The target was a DUF6876 family protein from Chryseobacterium.

Target sequence: MMVRKALKNSANDLYDFYQYPEELHSYRGLISITLGIHDLITEENCSWILDVILENQQTLSDHNIQIWELYRIGQDTFNLTGSTDNGEVIFTCENQKFKSFWDYLQIIKKGYLLCLPVERNIY

Starting binder sequence: MDIEEQLYFLRRKLEYARRKLRELEEERARSGVSSEVIEARIAMLRRLIADLEEEIAEYERMLAEAQ

The two are predicted to dock like this:
């Protein structure tokens, strides 16, 4: 099994230079996002991921730490999962049409903040 | 990831890092006052850009040798 071999090209490696705390942005008045998240969704046209995260918080908000992963399963097809910090999958959204040159993206929800993995311990 | 894919990734990152550096330098110029925070960010981006340029050049040499 070549687990994640096709997922070597991570967007998180493209956006790994956010090492200083910055002024937080508001996303739709609903949640705070870091500069890294703001830049990512603008440059990669992936704000829909944030919308899915937010739309599902009525049932998931009891999990203060959520790990959201987007990973490629086909040419223009991705799965999105949400999981706890312990790795328990608590949400799955399959067969999402999305085009990118990268194969993988992780976004972390910490309470009312969305951040990149490199930003997890800054805020 | 093959050499060409890695070069595309590094070049994309370099382009973005250069844009962020330019934005910070413009912010510093508009304020007229330099702070330790903005100077640290500028210095970090300049180091990152230099490292990316060196890495890209190495991959470009590898590609040229591979024909």
């Amino acid at each position: 099994m070549m687990v994640r071999k096709a997922l070597k090209n991570s967007a998180n490696d493209l956006y790994d230079f956010y090492q200083y705390p910055e002024e937080l942005h508001s996303y739709r008045g609903l949640i705070s996002i870091t500069l890294g998240i703001h830049d990512l969704i603008t440059e990669e046209n992936c704000s829909w991921i944030l919308d899915v995260i937010l739309e599902n918080q009525q049932t998931l908000s009891d999990h203060n730490i959520q790990i959201w992963e987007l990973y490629r399963i086909g040419q223009d097809t991705f799965n999105l999962t949400g999981s706890t910090d312990n790795g328990e999958v608590i949400f799955t959204c399959e067969n999402q049409k999305f085009k990118s040159f990268w194969d993988y993206l992780q976004i972390i929800k910490k309470g009312y903040l969305l951040c990149l993995p490199v930003e997890r311990n800054i805020y | 990831m093959d050499i060409e894919e890695q070069l595309y990734f590094l070049r994309r990152k370099l382009e973005y890092a250069r844009r962020k550096l330019r934005e910070l330098e413009e912010e510093r110029a508009r304020s007229g006052v330099s702070s330790e925070v903005i100077e640290a960010r500028i210095a970090m981006l300049r180091r990152l850009i230099a490292d990316l340029e060196e890495e890209i050049a190495e991959y470009e040499r590898m590609l040229a040798e591979a024909q």

Every complex described here was modeled, and every binding outcome is a prediction rather than a measurement.

## Glycine at 12

We began with glycine in place of Arg12, on the binder's first helix. The arginine lay against the target's Leu14 and Phe101 and formed a salt bridge with its Glu44. This candidate was less likely to bind, by the model, and was dropped. It could not be placed reliably on the target, perhaps because glycine offers no side chain and tends to loosen a helix.

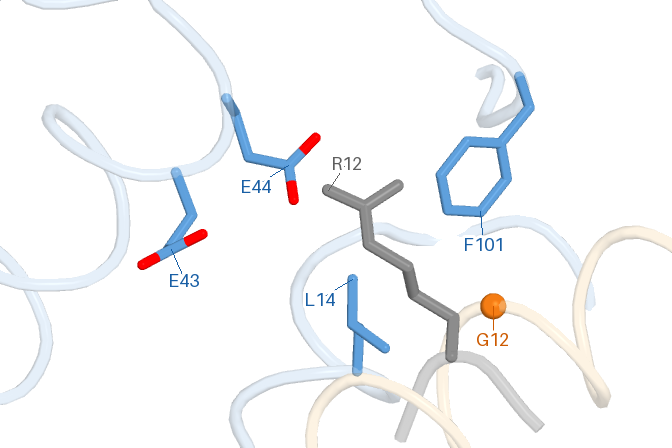
Glycine in place of Arg12 near target Leu14, Glu44 and Phe101, with the old side chain gray, the new residue orange and the target's residues blue. Here and below, any dashes link polar atoms that lie close in one sampled model; the text goes by what most predictions agree on, which may be fewer bonds.

## Positions 8, 12 and 44

Next came lysine in place of both Tyr8 and Arg12, and leucine in place of Met44. Tyr8, like Arg12, leaned on the target's Phe101, while Met44, on the second helix, grazed target Phe17 and Tyr20. The score hardly moved, so the baseline stood. Lys12 touched Phe101, Lys8 only brushed it, and Leu44 met target Gln19 and Tyr20. The binder's Lys13 and Tyr16 lost contact with Phe17, so gains and losses may have canceled.

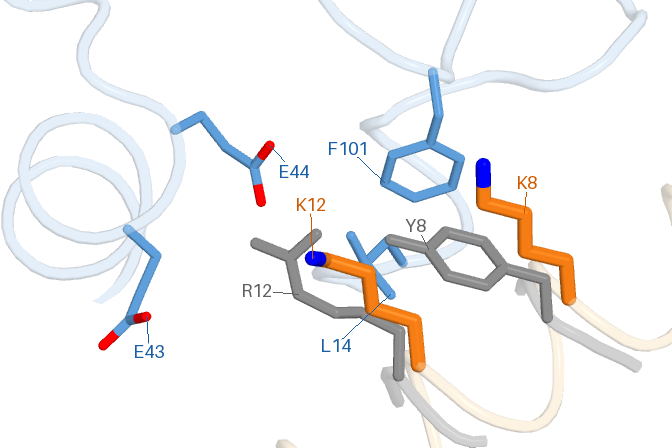
Lysine in place of Arg12 and Tyr8, with target Leu14, Glu44 and Phe101.

## Lysine at 12

Then we saw lysine in place of Arg12 alone, altering the residue that reached target Leu14, Phe101 and Glu44. The mutation was predicted to be advantageous and entered the baseline. Lysine kept only the Phe101 contact, while the binder's Tyr16 gained a hydrogen bond to Glu44. The salt bridge was evidently dispensable, and the slimmer side chain may have let its neighbors settle.

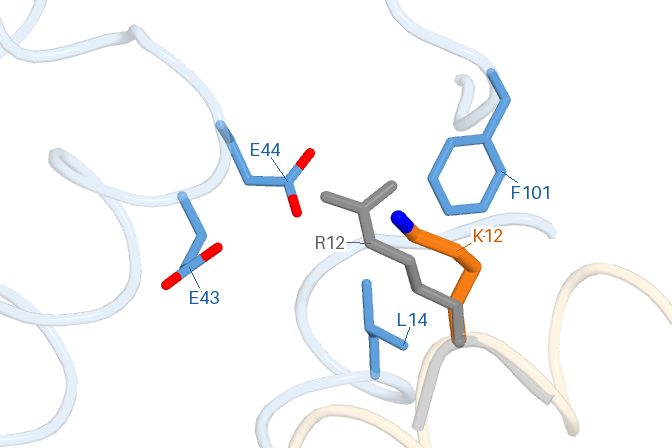
Lysine in place of Arg12, with target Leu14, Glu44 and Phe101.

## Position 45

On the second helix, this candidate had phenylalanine in place of Leu45, which rested against the target's Phe17. It was inferior by the score and was not kept. No trustworthy complex emerged, so the contacts could not say why the ring fared poorly in this setting.

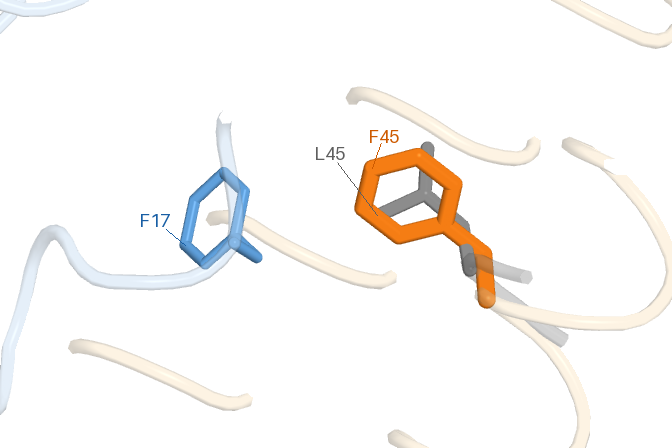
Phenylalanine in place of Leu45, beside target Phe17.

## Tryptophan at 12

What about tryptophan in place of Lys12, the residue lying against target Phe101? That was expected to hurt, and lysine stayed. The model found no dependable arrangement; the large, rigid ring system may have been too much for this spot.

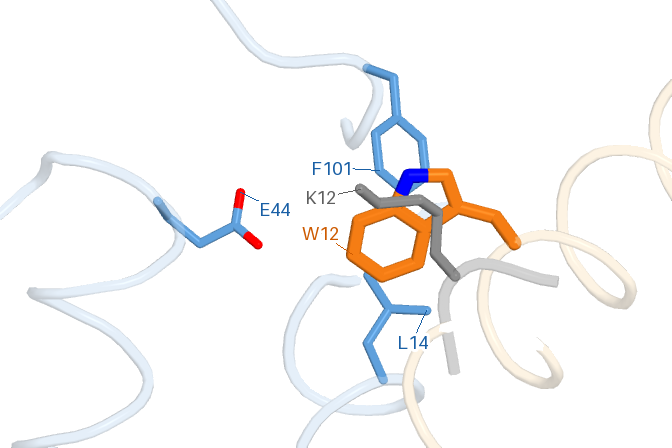
Tryptophan in place of Lys12, with target Leu14, Glu44 and Phe101.

## Positions 12, 19 and 45

Here we had arginine in place of Lys12, glutamine in place of Arg19 and phenylalanine in place of Leu45. The old residues touched target Phe101, formed a salt bridge with Glu43 and met Phe17, respectively. The combination was predicted to be damaging and was set aside, with its placement uncertain. Arg12 and Phe45 had each fared worse than the residues they replaced here, so we could not single out the removal of Arg19's charge.

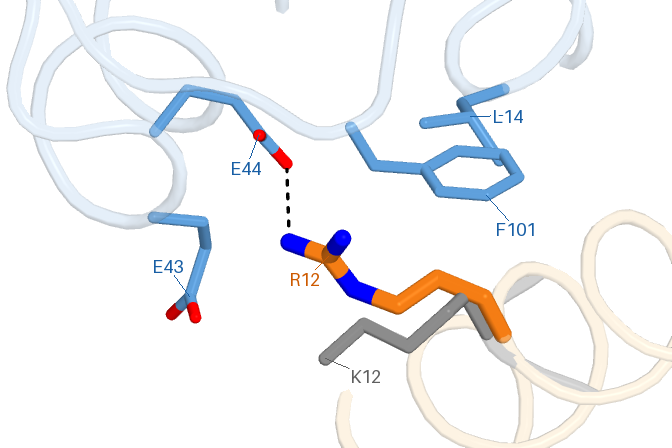
Arginine in place of Lys12, with target Leu14, Glu43, Glu44 and Phe101.

## Positions 9, 19 and 58

Another candidate combined tryptophan in place of Phe9, phenylalanine in place of Arg19 and alanine in place of Glu58. Phe9 nestled among target Asn9, Asp13, Leu14 and Phe101, Arg19 paired with Glu43, and Glu58 just skimmed Met2. By the model, this design was far less likely to bind, and the baseline held. No credible complex formed. Crowding at 9 or loss of the charge at 19 could have contributed, but the mutations were not separated.

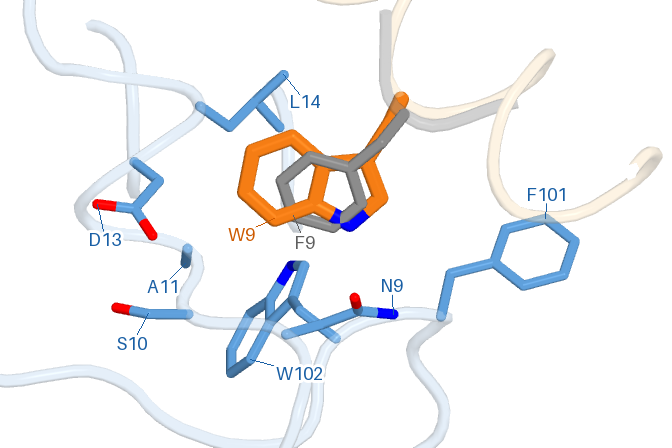
Tryptophan in place of Phe9, with target Asn9, Asp13, Leu14 and Phe101.

## Tyrosine at 9

Tyrosine in place of Phe9 added just a hydroxyl to the ring that touched target Asn9, Asp13, Leu14 and Phe101. The result was inferior by the score, so phenylalanine remained. Tyrosine hydrogen-bonded to the backbone of Leu14, but both it and the binder's Met1 lost touch with Asn9. The new bond may not have repaid the cost of taking a polar group out of water.

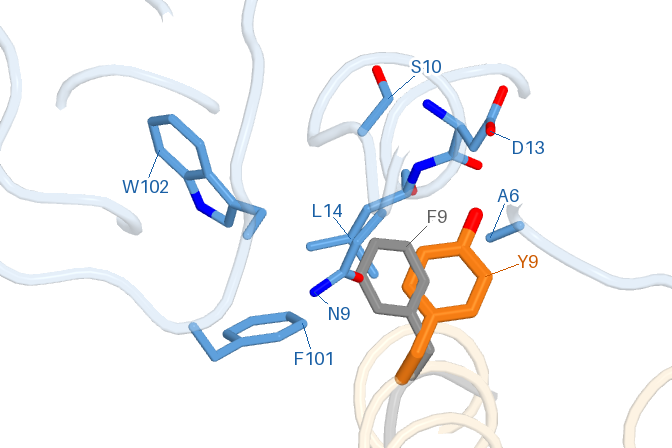
Tyrosine in place of Phe9, with target Asn9, Asp13, Leu14 and Phe101.

## Isoleucine at 41

Back on the second helix came isoleucine in place of Arg41, which lay along target Tyr20 and formed a salt bridge with Glu22. This was predicted to be tolerated, with no gain, and was not adopted. Isoleucine kept only the Tyr20 contact, and the binder shifted. Its Lys20 traded a salt bridge with target Asp39 for a hydrogen bond to Tyr20, and its Met1 and Ala40 lost their contacts. Its Glu5 hydrogen-bonded to target Asn9 but approached the like-charged Asp103. These exchanges may have roughly balanced.

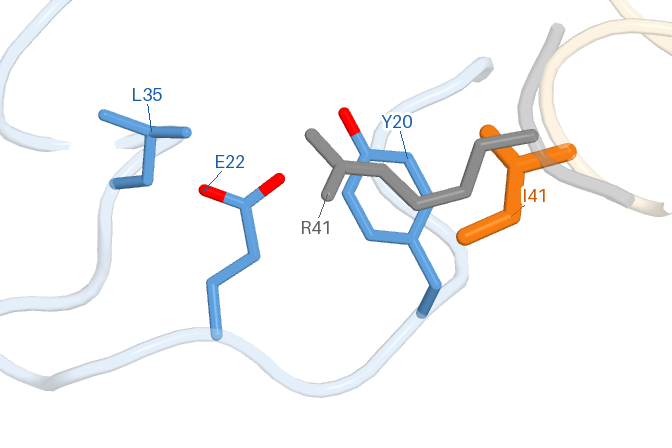
Isoleucine in place of Arg41, with target Tyr20, Glu22 and Leu35.

## Lysine at 41

With lysine in place of Arg41, the residue facing target Tyr20 and Glu22 stayed positive. The candidate was superior by the score and became the baseline. Lysine preserved both the Tyr20 contact and the salt bridge, although the binder's Met1 left target Asn9. The contacts did not readily explain the gain.

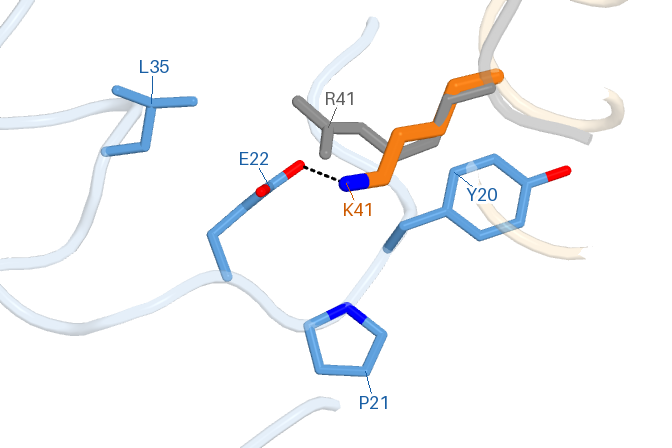
Lysine in place of Arg41, with target Tyr20, Pro21 and Glu22.

## Positions 12, 16 and 45

Now consider valine in place of Lys12, leucine in place of Tyr16 and phenylalanine in place of Leu45. In the baseline, Lys12 touched target Phe101, Tyr16 touched Tyr15 and Glu43, and Leu45 touched Phe17. Together the mutations were expected to help greatly, and all were carried forward.

Val12 reached both Leu14 and Phe101, and Leu16 added Leu14 and Phe17 to the tyrosine's contacts. Phe45 stayed on Phe17, while the binder's Met44 moved from Phe17 to Gln19. Fuller nonpolar coverage around Leu14 and Phe17 was a plausible reason, though this candidate could not apportion the credit.

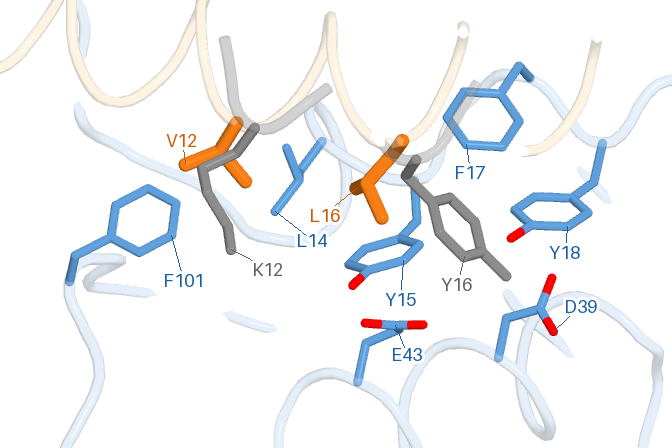
Leucine in place of Tyr16 and valine in place of Lys12, with target Leu14, Tyr15, Phe17, Glu43 and Phe101.

## Positions 41, 44 and 55

The following candidate carried arginine in place of Lys41, serine in place of Met44 and tyrosine in place of Glu55. Lys41 engaged target Tyr20 and Glu22, Met44 covered Gln19 and Tyr20, and Glu55 grazed Arg4. The model judged it less likely to bind, and it was discarded. Arginine kept lysine's contacts and added a hydrogen bond to the backbone of target Pro21, but serine scarcely reached Gln19 and tyrosine found no lasting partner. Losing methionine's surface may have mattered, as may the return to arginine.

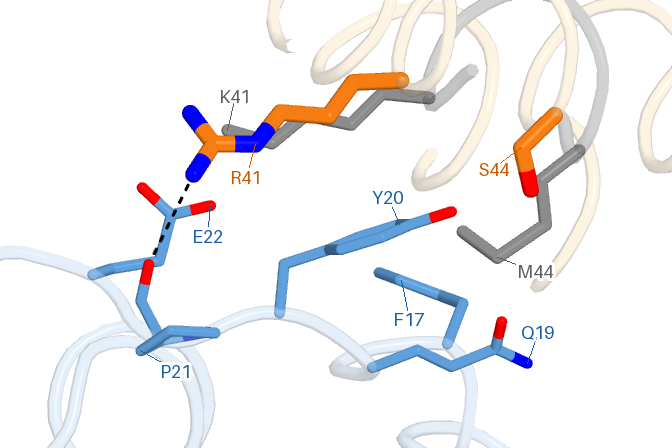
Arginine in place of Lys41 and serine in place of Met44, with target Gln19, Tyr20, Pro21 and Glu22.

## Position 13

Then came alanine in place of Lys13. This lysine hydrogen-bonded to the backbone of target Asp13, lay against Leu14 and formed a salt bridge with Asp16. The mutation was predicted to be severely damaging, and lysine was retained. The binder had no convincing position on the target, probably because a methyl group could not replace either the lysine's reach or its charge.

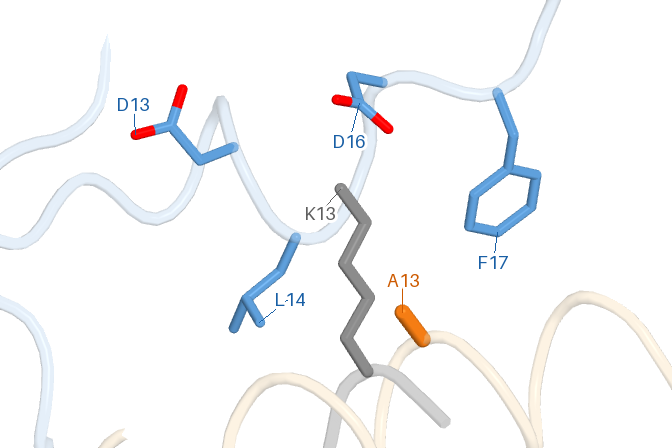
Alanine in place of Lys13, with target Asp13, Leu14 and Asp16.

## Leucine at 45

Leucine in place of Phe45 restored the original residue opposite target Phe17. It came out about level by the score, and Phe45 stayed. Leucine also touched Phe17, and the binder's Met44 swung back from Gln19 to Phe17. Either side chain apparently sufficed here, so phenylalanine's earlier penalty seemed to depend on the surrounding sequence.

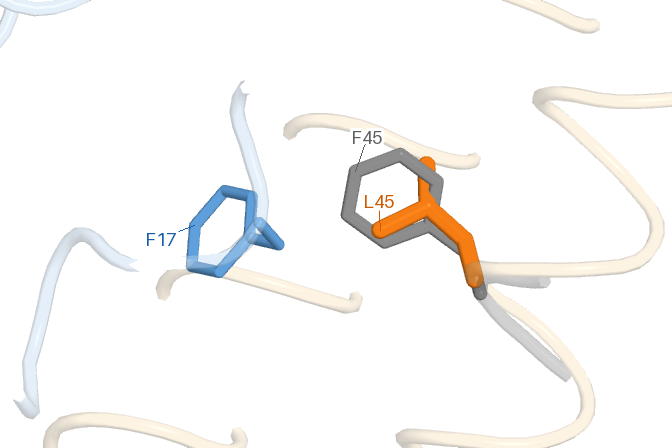
Leucine in place of Phe45, beside target Phe17.

## Position 12 again

Lysine in place of Val12 undid another mutation, where valine met target Leu14 and Phe101. The model found binding about equally likely, and valine was kept. Lysine touched the same residues, presumably through its hydrocarbon stem. Since neither this reversal nor the one at 45 erased the large gain, Leu16 looked like its main source, although that mutation was never tested alone.

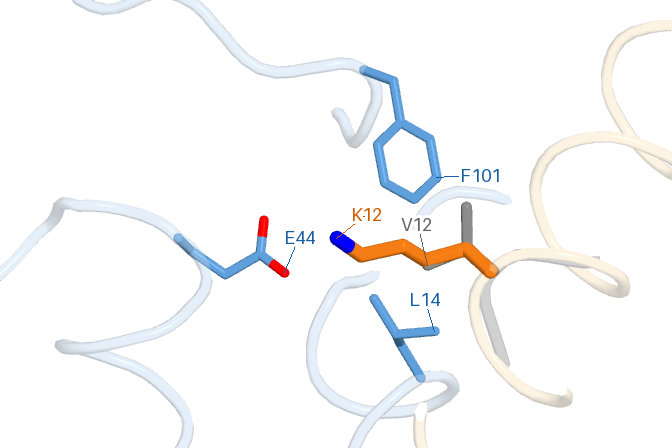
Lysine in place of Val12, with target Leu14, Glu44 and Phe101.

## Lysine at 44

This candidate had lysine in place of Met44, which lay across target Gln19 and Tyr20. The change was expected to hurt and was not taken up. Lysine hydrogen-bonded to Gln19 but gave up the close contact with both residues, suggesting that nonpolar coverage was worth more here than a polar bond.

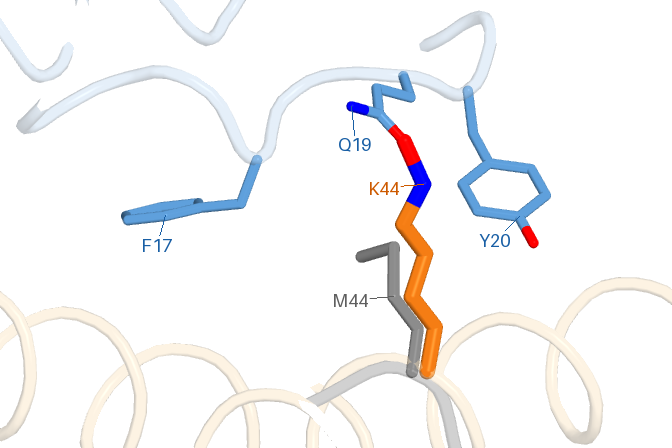
Lysine in place of Met44, with target Phe17, Gln19 and Tyr20.

## What the predictions favored

The best design carried Val12, Leu16, Lys41 and Phe45. It had a confidently modeled interface and was far more likely to bind than the start, by the model.

Final binder sequence: MDIEEQLYFLRVKLELARRKLRELEEERARSGVSSEVIEAKIAMFRRLIADLEEEIAEYERMLAEAQ

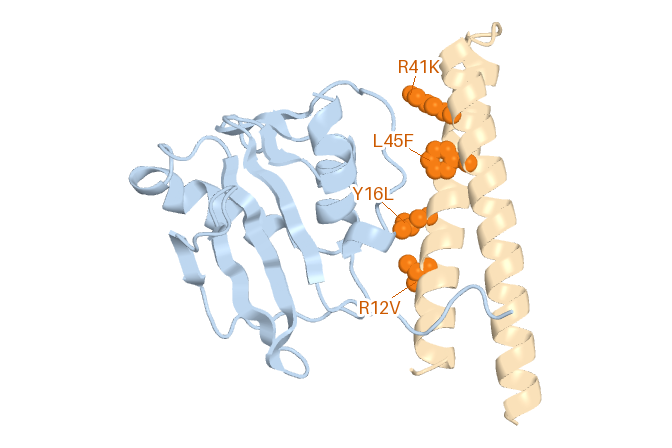
The whole final complex, with the target pale blue, the binder pale orange and the side chains that differ from the start as orange spheres.

The predictions favored nonpolar coverage of the target's Leu14, Phe17 and Phe101. On the binder's first helix, that meant phenylalanine at 9, supported by Tyr8, with valine or lysine at 12 and probably leucine at 16. On the second, it meant leucine or phenylalanine at 45 alongside Leu48, and a nonpolar side chain such as methionine at 44 over target Gln19 and Tyr20.

Around that patch, they favored positive charges facing the target's acids. The clearest case was the binder's Lys13 against Asp16, and lysine was preferred to arginine at 41, opposite Glu22. The binder's Arg19 and Lys20 also paired with Glu43 and Asp39, though neither was tested alone.

They argued against tyrosine at 9, glycine or tryptophan at 12, alanine at 13 and lysine at 44. At 9 and 44, a new hydrogen bond did not make up for the nonpolar fit that it replaced.